# Mutating a minibinder against a zebrafish SH2 domain

The target was the SH2 domain of zebrafish phosphatidylinositol 3,4,5-trisphosphate 5-phosphatase 2B, and the starting design was an 89-residue minibinder. Every structure and every verdict on binding here came from computation, not measurement.

Target sequence: WYHRDISRVRAEELLAHAGIDGSFLVRDSESVPGAYALCLLFQRHVHTYRILPDADGLLAVQATQGVQVNCFRTLGDLVLGYQNPNKGLVAPLLYPV

Starting design: SIRRIRRRILRDVEDIIRDRDGRIMHLFYPGLNMSERDLERLKRRVERILRRLNAYDVEIKYELKRVGNRTELNITIYFLTDEELRRRQ

Predicted structure:
């Protein structure tokens, strides 16, 4: 599910072809070095959340950093954390693409 | 405080609009003490950012929900395609 060198457009194409709500991937951000984009298919649209590292390298979805409970050591731990419902995403992360 | 969280939200929104890392971008703020009046003040500040950045291709939706004794805010930022802009004349 982690695509280091994939473009935003290519990622959206892959998710549209999967076509199942909860299909997701993570890619590098095109604009912010060291950031990631979590791309999630829901109701025929690709929804994107930015993942940012802090000074210690802990990863969080942007805007959750003030809550402190949603920081992760790796992208893998972050994905596992968002497989549970009611975590603030439009859908849980169900199907890696 | 509400002023500190508002400053953080405005910075995050501006960053998303400048960086354009996806066609539909989400910001989610759990555990707030934000009223509808606070949200209206935030919206006015966000509109000023849109004008300053000349971001006429951006549409923003807000959802403020009560969760227990706190509130949470979901901000969805849409970057409209040329085709979508043409339809909105």

The binder laid its first strand alongside a target strand, with I24 and H26 making backbone hydrogen bonds to target T48. Binder I24 rested against target H45 and H47, and binder H26 against target H47 and Y49. Further along, binder L27, F28 and Y29 covered target Q62, A63 and G88.

In the loop before that strand, binder D21 hydrogen-bonded to target R27, S29 and S31. Both it and binder D19 formed salt bridges with target R50. This design was the first lead.

1. R8E, I24P, H26N and Y29F together made the modelled interface deteriorate sharply. The binder could no longer be placed reliably. Proline lacks a backbone NH and fits strands poorly, so I24P may have broken the pairing with target T48, while H26N removed the ring beside target H47 and Y49. Neither effect was isolated.

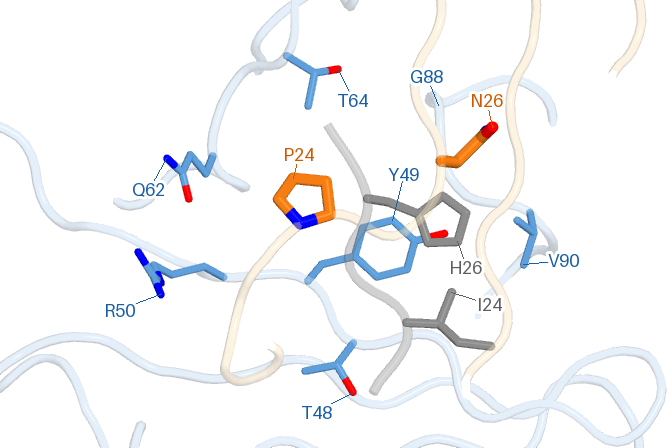
H26N and I24P near target T48, Y49 and G88, with old side chains gray, new ones orange and target residues blue. Throughout, dashed lines are the polar contacts of just the one model drawn; some don't hold up in repeat predictions, and the text doesn't count them.

2. With D19N alone, the modelled interface improved, and this became the current lead. The loop residue traded its salt bridge with target R50 for backbone hydrogen bonds to target S31 and R50, plus contact with V32. Binder D15 took up a salt bridge to that arginine. Removing a charge so near binder D21 may have let the loop settle better.

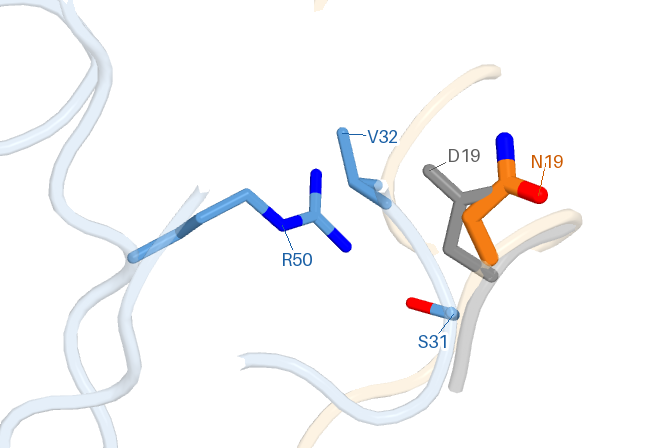
D19N beside target S31, V32 and R50.

3. R8Y, R20K, D21A and Y29T gave what was expected to be a much weaker binder. Alanine kept the backbone bond to target R27 but lost the aspartate's bonds to target S29, E30, S31 and R50. Binder N19 lost its backbone bonds too. Emptying this polar site was a likely cause, though the other mutations may have contributed.

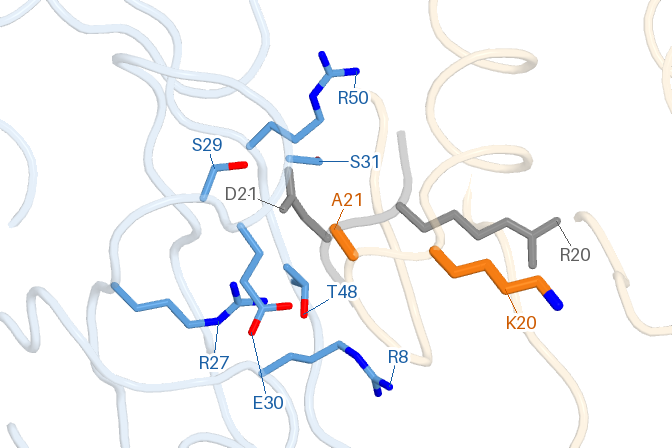
D21A and R20K with target R8, R27, S29, S31 and R50.

4. Pairing D12L with G22Y caused a large deterioration in the modelled interface. No dependable binding position emerged. Both original residues had only grazed the target, but binder G22 lay close to target R8, E12, R27 and T48, where a tyrosine may not have had room.

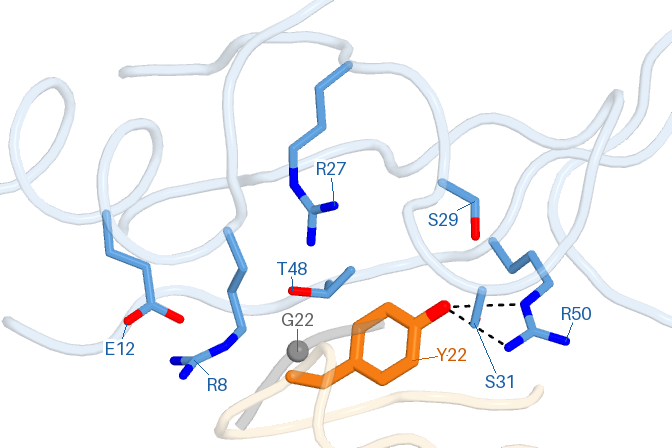
G22Y among target R8, E12, R27 and T48.

5. D15N left the modelled interface about as good as before, and was not kept. In the binder's first helix, the aspartate had formed a salt bridge with target R50 and a hydrogen bond with target Q62. Asparagine simply hydrogen-bonded to R50, suggesting that this charge was dispensable.

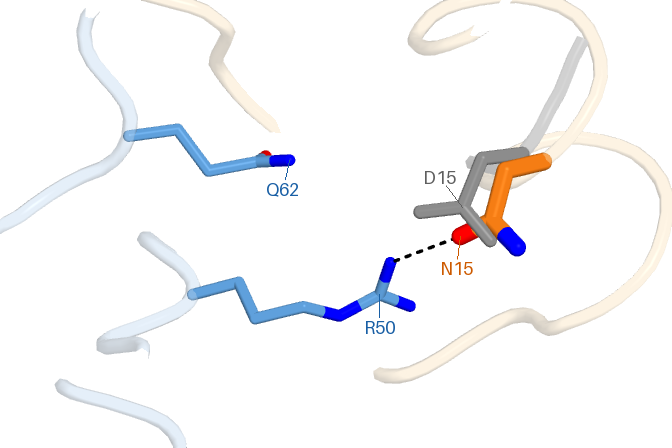
D15N next to target R50 and Q62.

6. The design carrying R8E, N19D, R23K and I24P was expected to bind far more weakly. Its placement was too uncertain to read contacts from. It undid the helpful change at position 19 and again put proline in the pairing strand. As in design 1, however, R8E came along, here removing an arginine bonded to target A63 and Q65.

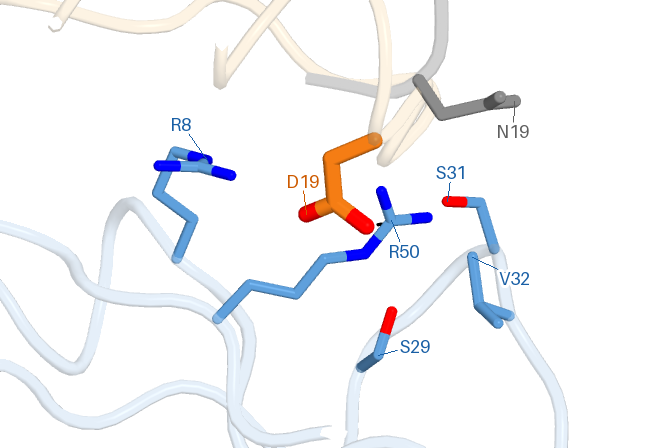
N19D with target S31, V32 and R50.

7. Under R8E, I16V, N19D and Y29F, the modelled interface deteriorated. Binder position 19 lost its backbone bonds, and binder D15 and D21 lost their salt bridges to target R50, although binder D12 gained one. D21 also sat near the like-charged target E30. This fitted the idea that the loop did better without another acid.

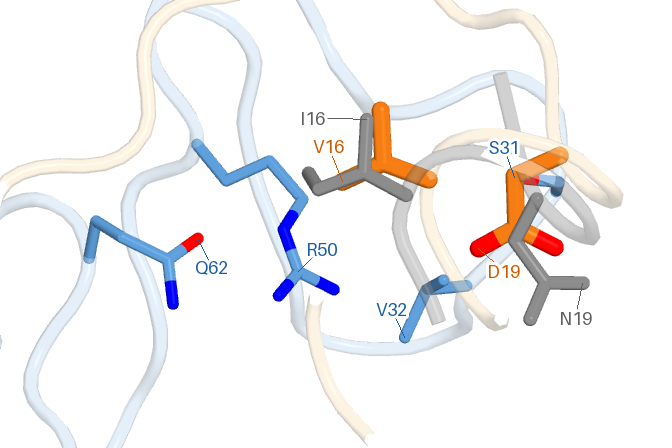
N19D and I16V near target S31, V32, R50 and Q62.

8. R23Y and G31E produced what was expected to be a stronger binder, and both were carried forward. Binder R23 had only brushed target E12, whereas tyrosine lay against both target R8 and E12. Binder E31 scarcely reached target V67. The tyrosine offered the more visible explanation, but was not tested alone.

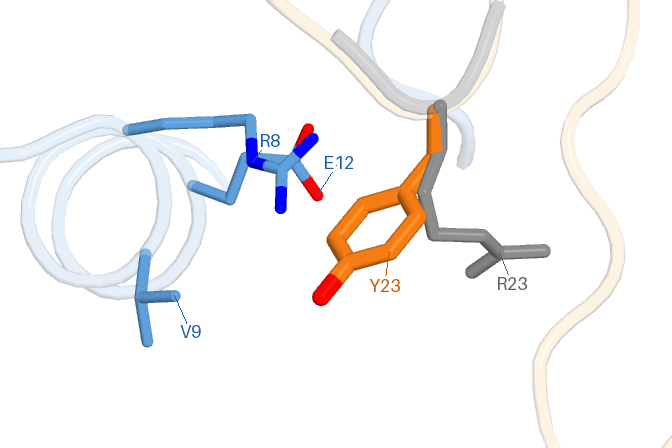
R23Y beside target R8, V9 and E12.

9. Combining D12N, N19G, R20W and Y23R improved the modelled interface, making this the current lead. Binder positions 12 and 20 had been marginal contacts. Now N12 hydrogen-bonded to target Q62, while W20 lay against target R8 and made a backbone bond to target S31. Binder G19 kept the backbone bond to target R50. Tryptophan's ring suits an arginine neighbour, and these gains may have outweighed returning binder R23 to the vicinity of positively charged target R8.

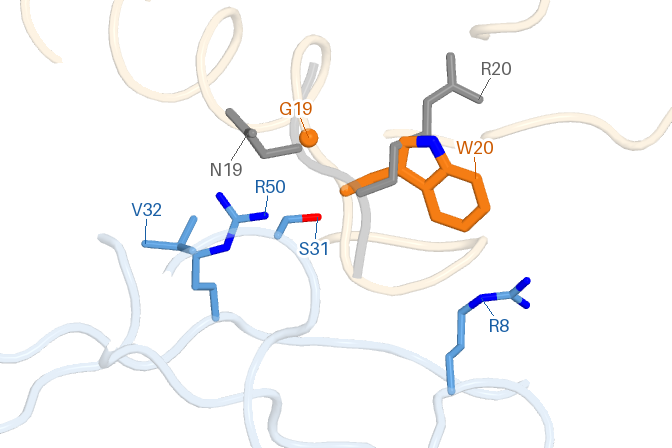
N19G and R20W with target R8, S31, V32 and R50.

10. After I24S, H26P, E31F and Y78F, the modelled interface deteriorated badly. The binder found no convincing position. Its residues 31 and 78 had made no lasting target contact, so suspicion fell on the first strand, where serine removed hydrophobic bulk and proline probably disturbed the pairing with target T48.

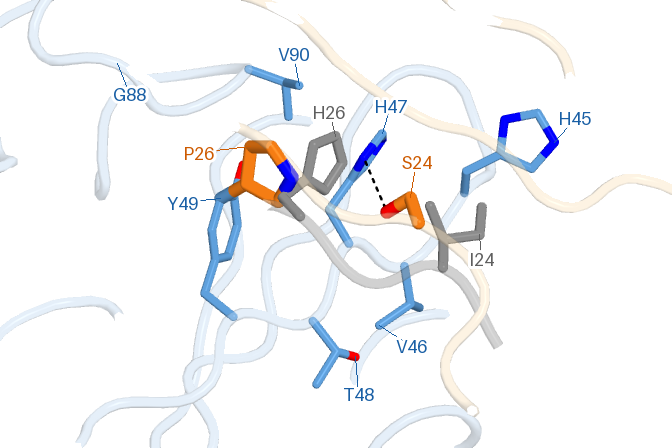
H26P and I24S along target H45, H47, T48 and Y49.

11. D15T, I16D, G19H and Y29S were together expected to make a far weaker binder. New polar contacts did form: binder D16 left target Q62 for a salt bridge with R50, and binder S29 bonded to target T64 where tyrosine had touched A63. But binder N12 lost hold of target Q62. The new bonds may not have repaid that loss and the removal of bulky side chains.

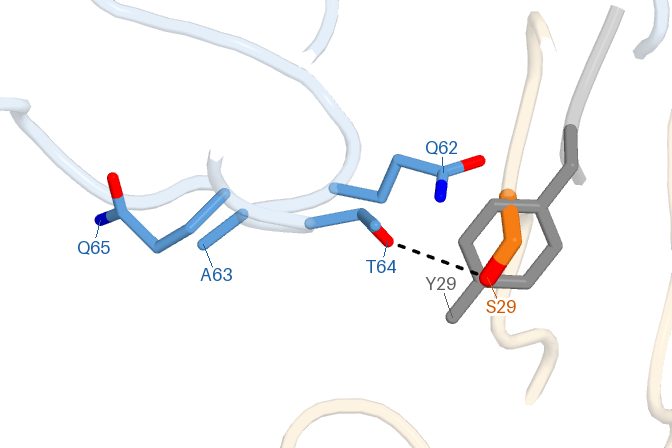
Y29S near target Q62, A63, T64 and Q65.

12. With I5L, G22N, Y29F and E31I, the modelled interface deteriorated greatly. Binder positions 5 and 31 stayed off the target, and F29 still touched target A63. Binder N22 gained contacts with target R8, E12 and T48, but W20 lost its bond to target S31 and I24 its contact with target H47. As in design 4, replacing the glycine may have strained the loop.

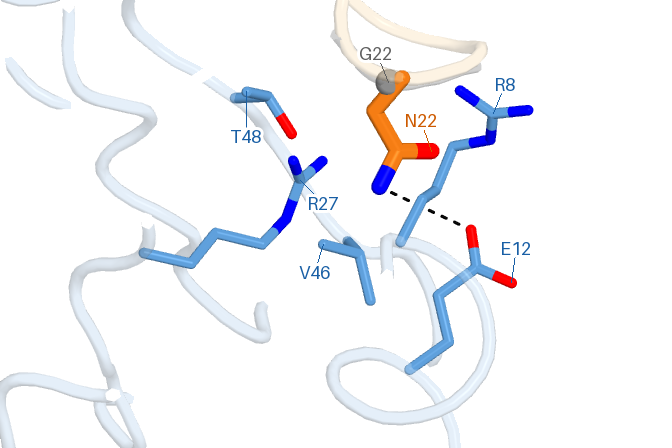
G22N among target R8, E12, R27 and T48.

13. I9R and G19Y yielded a much weaker predicted binder, with no trustworthy docking arrangement. Binder I9 had not touched the target, so arginine there may have unsettled the binder's own fold. Alternatively, tyrosine may have been too bulky where the loop backbone met target R50.

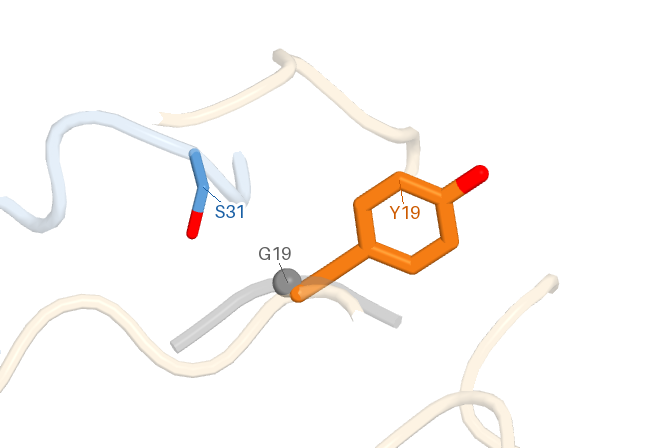
G19Y beside target S31.

14. The combination of I9K, R23L, I24W and F28V made the modelled interface deteriorate severely. The binder's position was unresolved. Tryptophan may have overfilled the space by target H45 and H47, and valine removed the ring touching target G88, but the damage could not be assigned to one mutation.

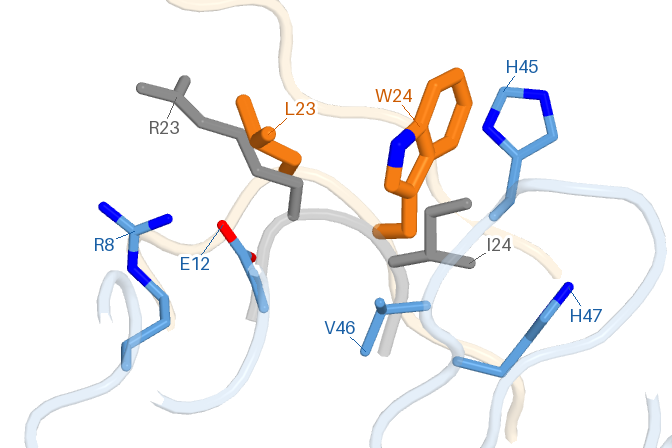
I24W and R23L with target R8, E12, H45 and H47.

15. P30Y alone was expected to weaken binding greatly. The proline had made no lasting target contact, while tyrosine reached target T64 and V67 and hydrogen-bonded to the backbone of K87. Binder I16 lost contact with target Q62, but the contacts hardly explained so large a drop. Proline may have held the loop in a useful shape.

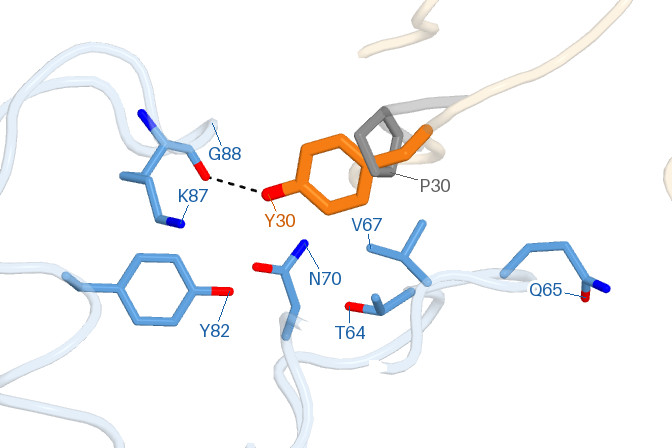
P30Y near target T64, V67 and K87.

16. L32T made no appreciable difference to the modelled interface, so the current lead stayed. Neither side chain engaged the target steadily from this loop position.

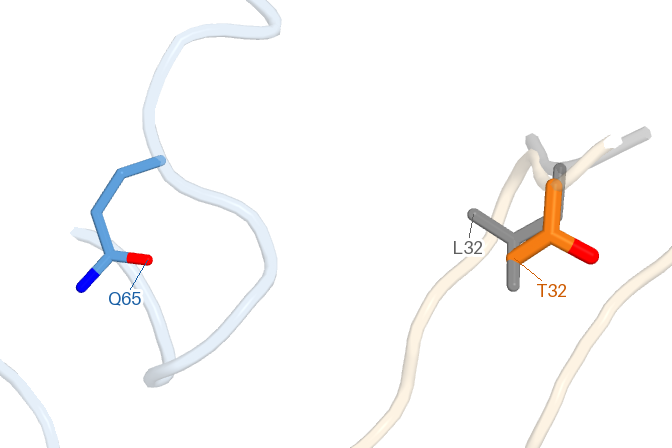
L32T with target Q65.

17. With I5H and N74H, predicted binding was essentially unchanged, and neither was kept. Binder H5 stayed off the target, while H74 newly touched target G88. Binder F28 gained contacts with target Y49, V61 and T64, and I16 lost target Q62. The added contacts brought no clear benefit.

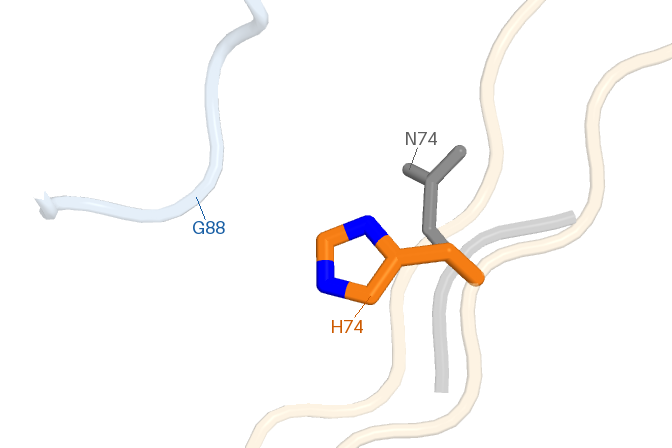
N74H beside target G88.

18. R23G and I24S led to a steep deterioration in the modelled interface. Glycine removed the like charge near target R8, and new backbone bonds formed to target E12, V46 and T48. However, serine lost the isoleucine's contact with target H45 and H47, and binder I16, D21 and M25 also gave up packing. Backbone pairing apparently could not replace that side-chain fit.

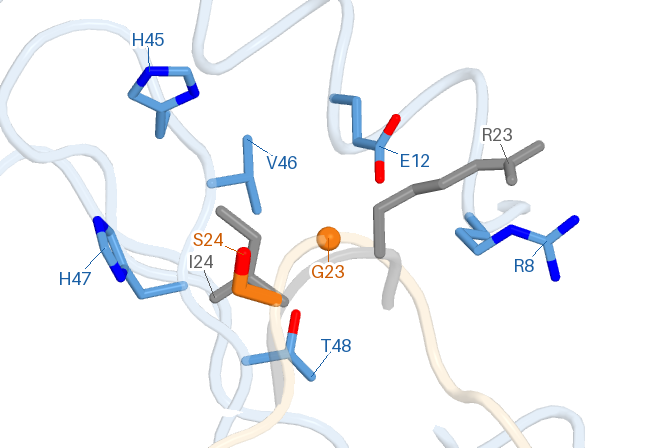
I24S and R23G with target E12, H45, V46, H47 and T48.

The best overall was design 9, expected to be a far stronger binder than the start. It carried D12N, D19G, R20W and G31E, with position 23 back at its original arginine.

Final design: SIRRIRRRILRNVEDIIRGWDGRIMHLFYPELNMSERDLERLKRRVERILRRLNAYDVEIKYELKRVGNRTELNITIYFLTDEELRRRQ

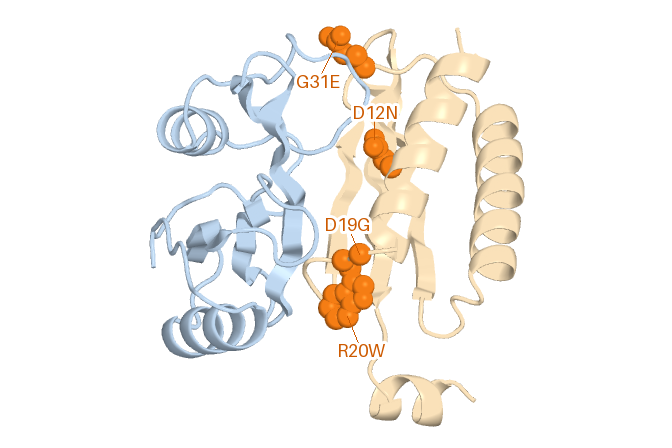
The final complex, with the target pale blue, the binder pale orange and side chains that differ from the start as orange spheres.

The predictions favored a binder strand paired with target T48, carrying a medium-sized hydrophobic residue at 24 against target H45 and H47, and histidine at 26 against target H47 and Y49. Ahead of it, they favored aspartate at 21 for the polar site around target R27, S29, S31 and R50, flanked by glycine at 22 and a small neutral residue at 19. An aromatic ring beside target R8, from binder position 20 or 23, accompanied improvements, as did asparagine at 12 facing target Q62, though none was tested alone.

The predictions disfavored tyrosine in place of binder P30 and an acid at 19. Combinations that put proline in the strand, shrank or enlarged I24, replaced D21 or G22, or placed a ring at 19 also fared badly. Extra contacts elsewhere did not rescue the modelled interface when this loop and strand were disturbed.